Researcher: A lone tryptophan sits among the helices of this site on a tail assembly chaperone from Streptomycetaceae. The binder is a nanobody, numbered sequentially along its chain rather than by an antibody scheme.

The target is: MTTLDFANLKAEAERKHAGKGMPFIAKSGKKVRLRRIEALPGGDLKTVLALLDLVQSEKVSNEKRIDAMSALLVAVASDKKAMRESVDALPLEQAMVVVERWMEGAAPGEASA

The starting nanobody is: QVQLQESGGGLVQPGGSLRLSCAASGRTFSSYAMSWFRQAPGKEREFVAVASRLSGLTFYADSVQGRFTVSRDDAKNTVYLQMNSLKPEDTAVYYCAILEVDPDLEFTEYWGQGTQVTVSA

Here is the predicted structure of the unmutated complex.
Amino acid sequence: MTTLDFANLKAEAERKHAGKGMPFIAKSGKKVRLRRIEALPGGDLKTVLALLDLVQSEKVSNEKRIDAMSALLVAVASDKKAMRESVDALPLEQAMVVVERWMEGAAPGEASA
Amino acid sequence: QVQLQESGGGLVQPGGSLRLSCAASGRTFSSYAMSWFRQAPGKEREFVAVASRLSGLTFYADSVQGRFTVSRDDAKNTVYLQMNSLKPEDTAVYYCAILEVDPDLEFTEYWGQGTQVTVSA
């Protein structure tokens, strides 16, 4: 039985989730990984779970929807700065495409159509 | 005041099934996802499943994909977790949660008290 410490737990999580997630090429050309829900640290996970319905809501303004989409995509990104810069340069429709593609890959077996 | 109450936990043999329920009371949420988390002794609480309200989308952790099904009955403000093909590693306290953030950045968490699931021969 191994003593639990933060560094060991973090390293194990990184090994477990290596290579998973949706690849995304940022505005800068940098490779960013949009992580699966189970790979997220707790704060990022809570952000995503809180935003799932808001990003899809037709009852909020487009400004609020794009803010929610930006927050969700930054929360799942392996490189948050690169992701923020990319999403800030996208119109709502294109940001939604990224969100929808991520949702299709976040839980294999739910994305079908 | 919002309350979440889980039920349906218990002791089951490997390969068995359980169905968890979580009833929300106190107010109606206009736009929210209902989530399941679990925590085994000595481990951090981990995500299990989420059911989106508006789109009906569900997401699952890899460890439960294909074995667990989350569903909701919005008329009863209740979410369910059907757990099939249970394994000893599924042993944990299972928690229901509603996590909200509004556009003005107020983050609110609602958690149930948990229900114990034990899978052993």

Modeller: Every structure and verdict here is a computed prediction about the interface, with no experiment behind it. At the start, the binder's framework, CDR2 and CDR3 lie against the target's helical stretch from L45 to D53.

Researcher: Is V101A predicted to improve on the start?

Modeller: No, it is a step backward. V101 in CDR3 rests against target A50 and L51, and with alanine no reliable pose emerges. The valine's branch probably supplies useful hydrophobic contact.

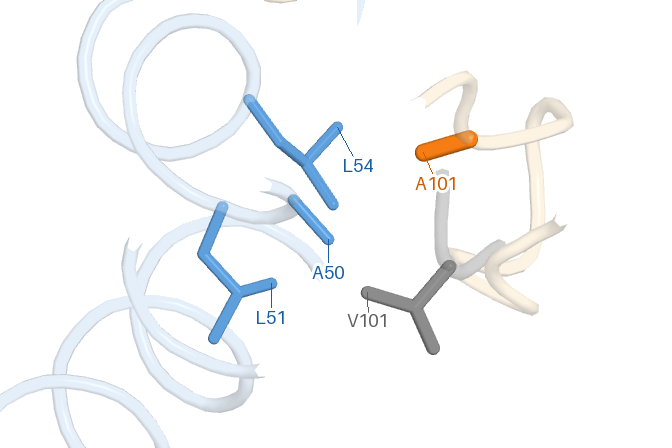
V101A is laid onto the earlier pose near target A50, L51 and L54, with the old side chain gray, the new one orange and the target's residues blue. In every panel, a dashed line is a polar contact in that particular model; the text follows the consensus of the predictions, so the two can differ.

Researcher: S35Y: gain, loss, or wash?

Modeller: A predicted loss. S35 in CDR1 only grazes target L49, and the variant cannot be placed with confidence. There may be too little room for a ring.

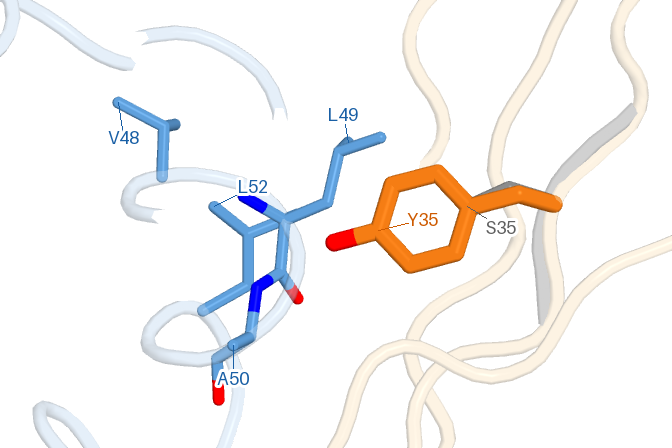
S35Y is laid onto the earlier pose near target V48, L49, A50 and L52.

Researcher: Tighter or looser binding after F59E?

Modeller: Tighter, as modelled. F59 in CDR2 lies against target I37, L52, M103, A106 and A107. With glutamate the pose shifts, and the side chain meets target I37, E38 and L45. Binder S31 picks up target D53, and binder A33 reaches target L49 and A50, while binder F37 and F47 leave target L49 and binder V50 leaves target L52. A negative charge near target E38 should be unfavorable, so the benefit may come from the repositioning. This candidate becomes the current lead.

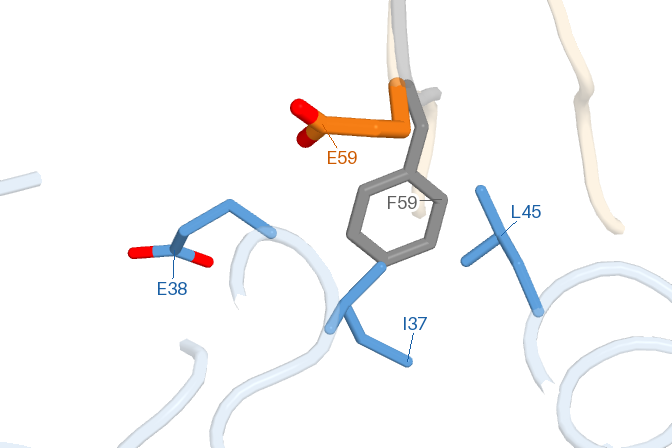
F59E is shown near target I37, E38 and L45, with the old binder laid onto the new pose.

Researcher: Is D102N expected to beat the current lead?

Modeller: No, it falls far behind. Binder D102 in CDR3 just brushes target L54, yet the neutral amide leaves no dependable pose. So faint a contact does not explain the drop.

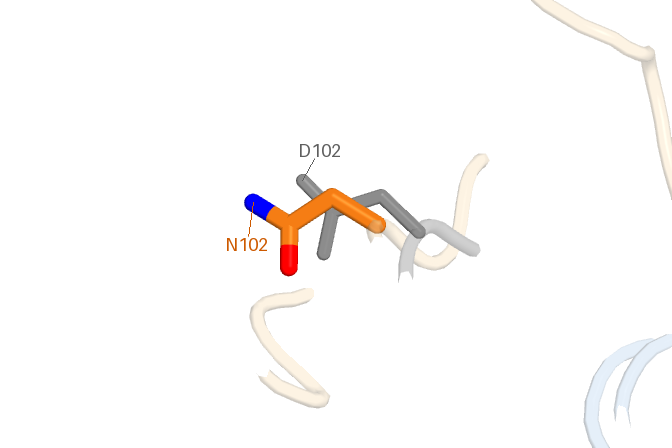
D102N is shown with no target residue close enough to draw.

Researcher: Is F107Y a gain, a loss, or a wash?

Modeller: A large predicted loss. In the current lead, F107 in CDR3 presses on target T47 and L51, and with tyrosine the binder's placement is uncertain. The added hydroxyl may be costly to bury there.

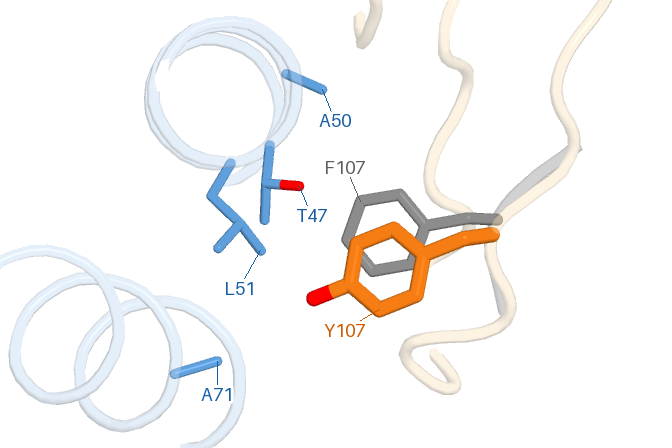
F107Y is shown with target T47, A50, L51 and A71.

Researcher: Does S52K tighten or loosen binding?

Modeller: It is predicted to loosen it greatly. S52 in CDR2 sits against target L49, and the lysine variant finds no convincing fit. A long, charged chain plausibly suits that leucine surface poorly.

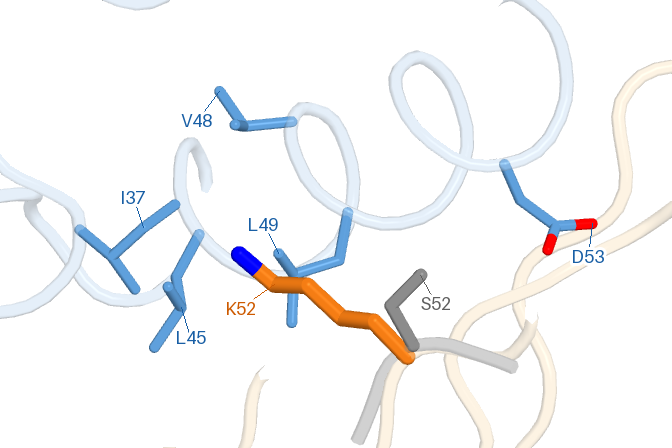
S52K is laid onto the earlier pose near target I37, L45, V48, L49 and D53.

Researcher: Does Y32N come out as an improvement?

Modeller: No, a predicted step back. Y32 in CDR1 has a backbone hydrogen bond with target D53, whereas asparagine only skims target A50 and D53. Binder R53 also loses its packing and salt bridge with that aspartate, so the ring may help position both loops.

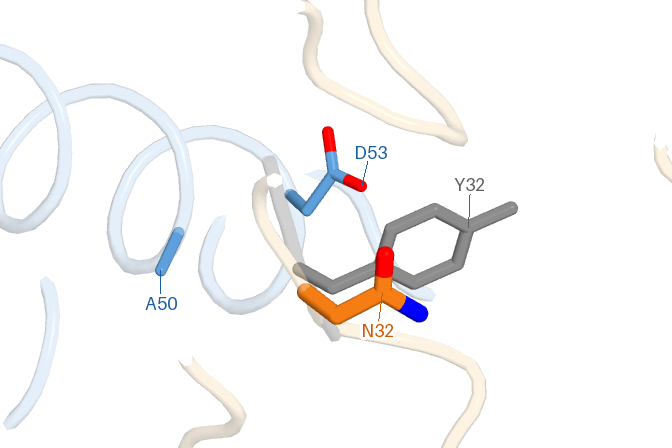
Y32N is shown with target A50 and D53.

Researcher: Gain, loss, or wash for S35Q?

Modeller: A heavy loss in the prediction. Binder S35 now lies at the fringe of target K46, and glutamine yields no trustworthy pose. Together with the tyrosine result, this suggests the position needs to stay small.

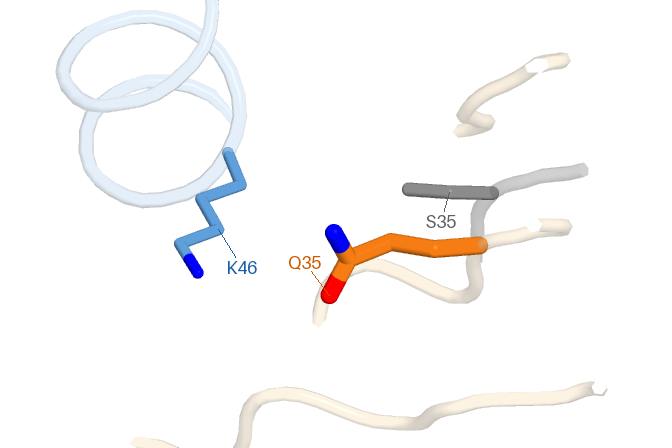
S35Q is shown with target K46.

Researcher: Tighter or looser with S31D?

Modeller: Much looser, as computed. S31 in CDR1 touches target D53 and L54, and the variant has no clear placement. Repulsion between the new aspartate and target D53 could contribute.

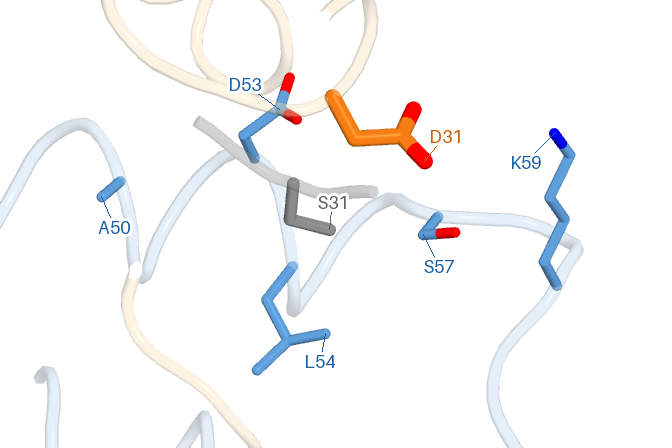
S31D is laid onto the earlier pose near target A50, D53, L54, S57 and K59.

Researcher: Is Y32I predicted to do better than the current lead?

Modeller: No, far worse. The backbone hydrogen bond with target D53 does not itself require tyrosine, yet isoleucine leaves the pose unresolved. With both a polar and an aliphatic replacement faring worse, the aromatic ring probably supports the shape of CDR1.

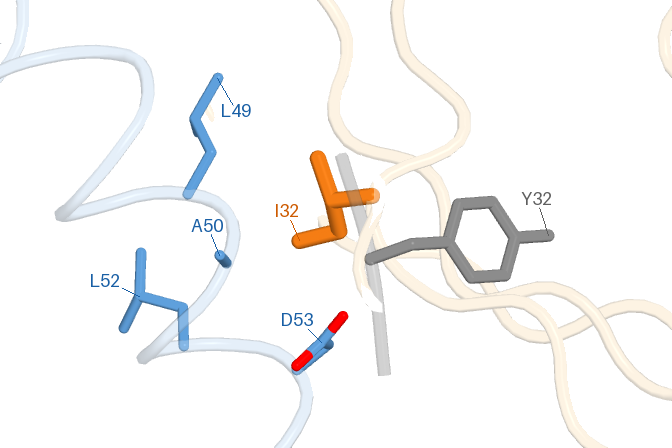
Y32I is shown with target L49, A50, L52 and D53.

Researcher: A quick check on D102I: gain, loss, or wash?

Modeller: A large computed loss. Binder D102 hardly reaches target L54, but isoleucine, like asparagine, gives no reliable complex. The aspartate may help shape CDR3, though the contacts cannot show that.

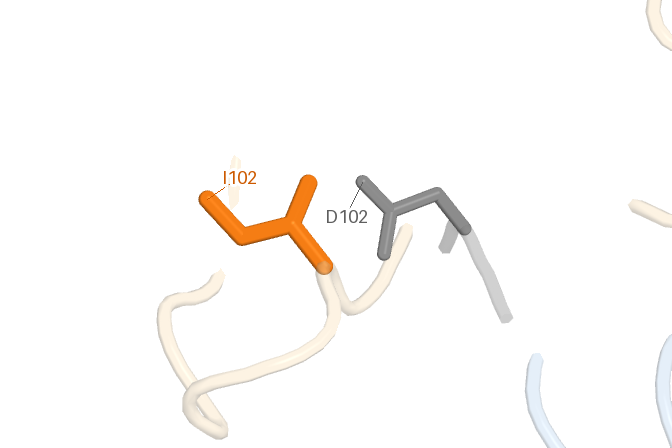
D102I is laid onto the earlier pose, with no target residue near enough to draw.

Researcher: Is binding tighter or looser after E59V?

Modeller: Neither, really, in the prediction. Of the glutamate's contacts with target I37, E38 and L45, valine keeps only I37. The pose shifts: binder F37 and F47 regain target L49, while binder A33 leaves target L49 and A50. Since valine does about as well, the earlier gain may owe more to removing phenylalanine's bulk than to adding charge. The current lead keeps E59.

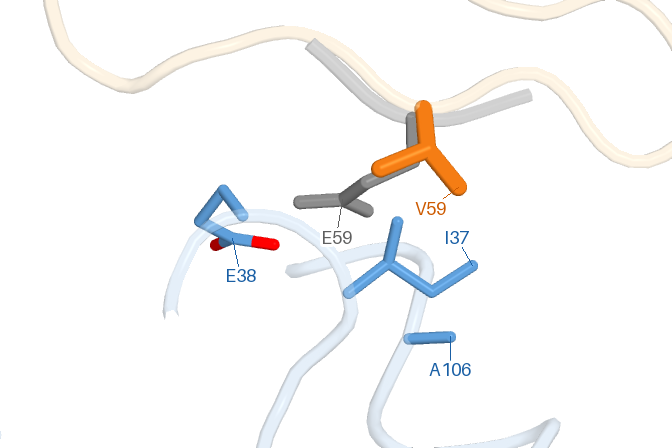
E59V is shown near target I37, E38 and A106, with the old binder laid onto the new pose.

Researcher: Would S31M be an improvement?

Modeller: No, it is predicted to be a big step backward. Serine fits against target D53 and L54, while methionine gives no credible pose. Methionine is uncharged and aspartate also fares badly, so size may be their shared problem.

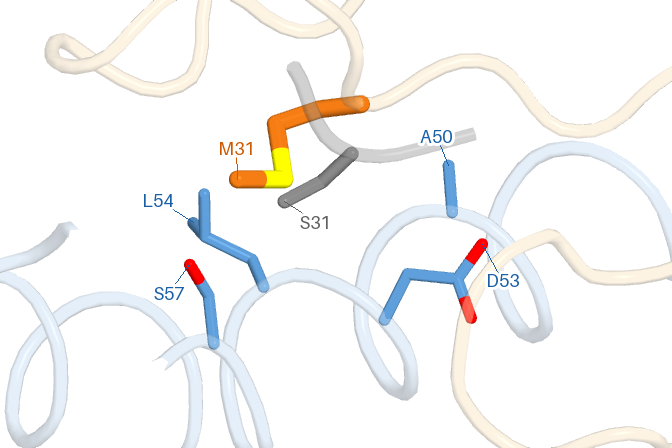
S31M is shown with target A50, D53, L54 and S57.

Researcher: L54F in the binder: gain, loss, or wash?

Modeller: A steep predicted loss. This CDR2 leucine nestles against target D53 and Q56, with a backbone hydrogen bond to the aspartate. Phenylalanine leaves the binding arrangement in doubt, perhaps because its rigid ring cannot fit while that bond holds.

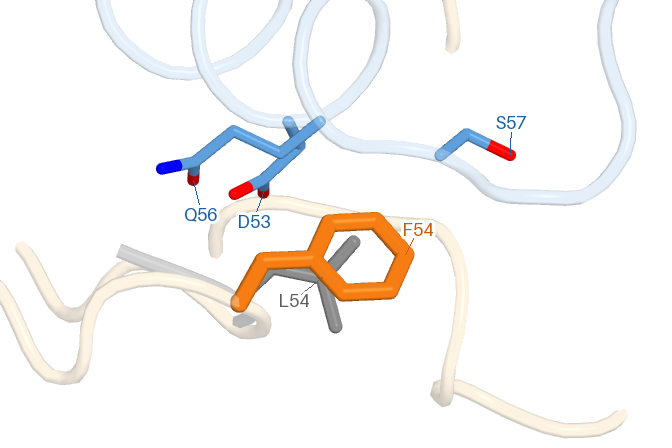
L54F is shown with target D53, Q56 and S57.

Researcher: Tighter or looser after L57F?

Modeller: Tighter, by prediction. L57 in CDR2 contacts target I37 and L49. Phenylalanine keeps I37 and, in a shifted pose, reaches target L52, M103, A106 and the tryptophan, W102. The ring seems to fill a hydrophobic patch between helices, much of which binder F59 covers in the starting design. Binder F37 gains target L45 and L49, and binder A33 trades target L49 and A50 for L52. The current lead is now F59E+L57F.

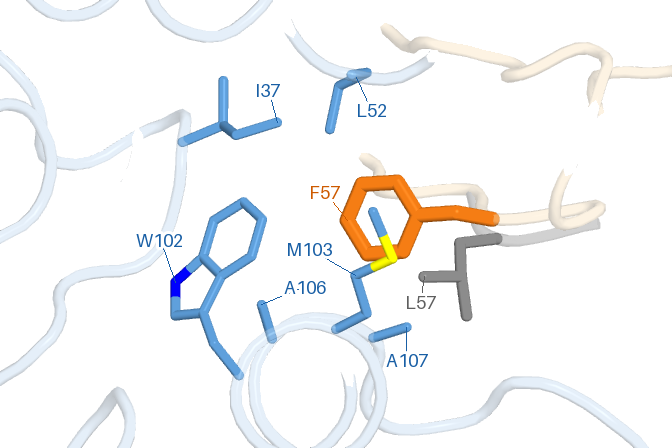
L57F is shown near target I37, L52, W102, M103, A106 and A107, with the old binder laid onto the new pose.

Researcher: Is E100D expected to improve on that?

Modeller: No, it does far worse. E100 in CDR3 makes only glancing contact with target A50, and shortening it while keeping the charge leaves no well-defined pose. The contacts offer no explanation.

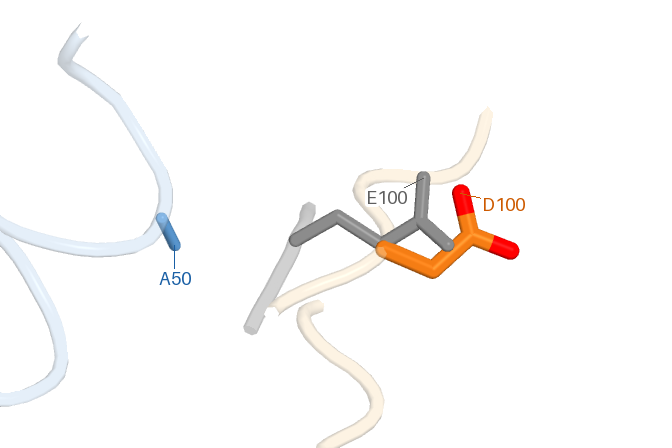
E100D is laid onto the earlier pose near target A50.

Researcher: Gain, loss, or wash with L99F?

Modeller: A predicted gain. Leucine and phenylalanine at this CDR3 position both lie on target K46, L49 and A50, and binder F47 loses its contact with target L45. Those contacts alone do not explain the gain, though the broader ring may cover the same surface more fully. The substitution is kept.

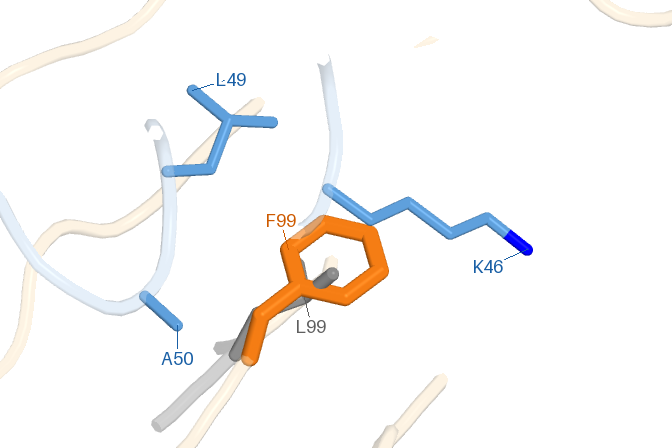
L99F is shown with target K46, L49 and A50.

Researcher: Which candidate is best overall?

Modeller: L57F+F59E+L99F. It is predicted to be far better than the start, though its modelled interface carries only moderate confidence.

Its sequence is: QVQLQESGGGLVQPGGSLRLSCAASGRTFSSYAMSWFRQAPGKEREFVAVASRLSGFTEYADSVQGRFTVSRDDAKNTVYLQMNSLKPEDTAVYYCAIFEVDPDLEFTEYWGQGTQVTVSA

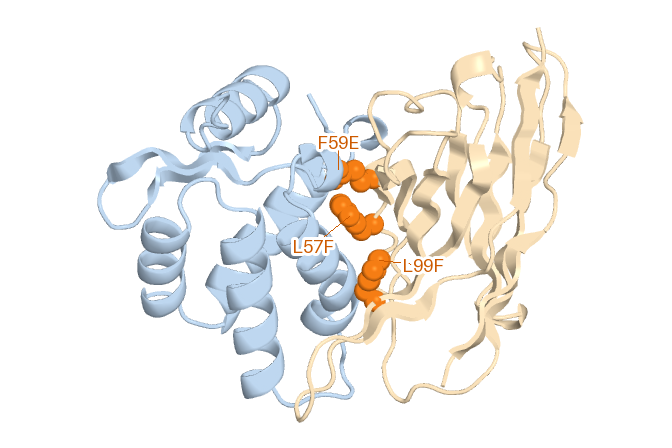
The final complex has the target in pale blue and the binder in pale orange, with the side chains from L57F+F59E+L99F as orange spheres.

Researcher: What does this target want from a binder?

Modeller: The predictions favor aromatic rings on its hydrophobic surfaces: binder F57 against target I37, L52, W102, M103 and A106, and binder F99 and F107 around target K46 and A50. Framework F37 and F47 extend that cover.

They also favor polar anchors. Target D53 has hydrogen bonds with binder S31 and, through backbone, with binder Y32, R53 and L54. Binder acids form salt bridges: E59 with target R36, D62 with target K20 and R36, and E109 with target K46. Valine does about as well at binder position 59 before L57F is added, so that charge may be dispensable.

In the binder, the predictions favor keeping serine at 31, 35 and 52, tyrosine at 32, leucine at 54 and valine at 101. They disfavor enlarging those serines, adding a hydroxyl to F107, and altering E100 or D102, even though those acids scarcely meet the target.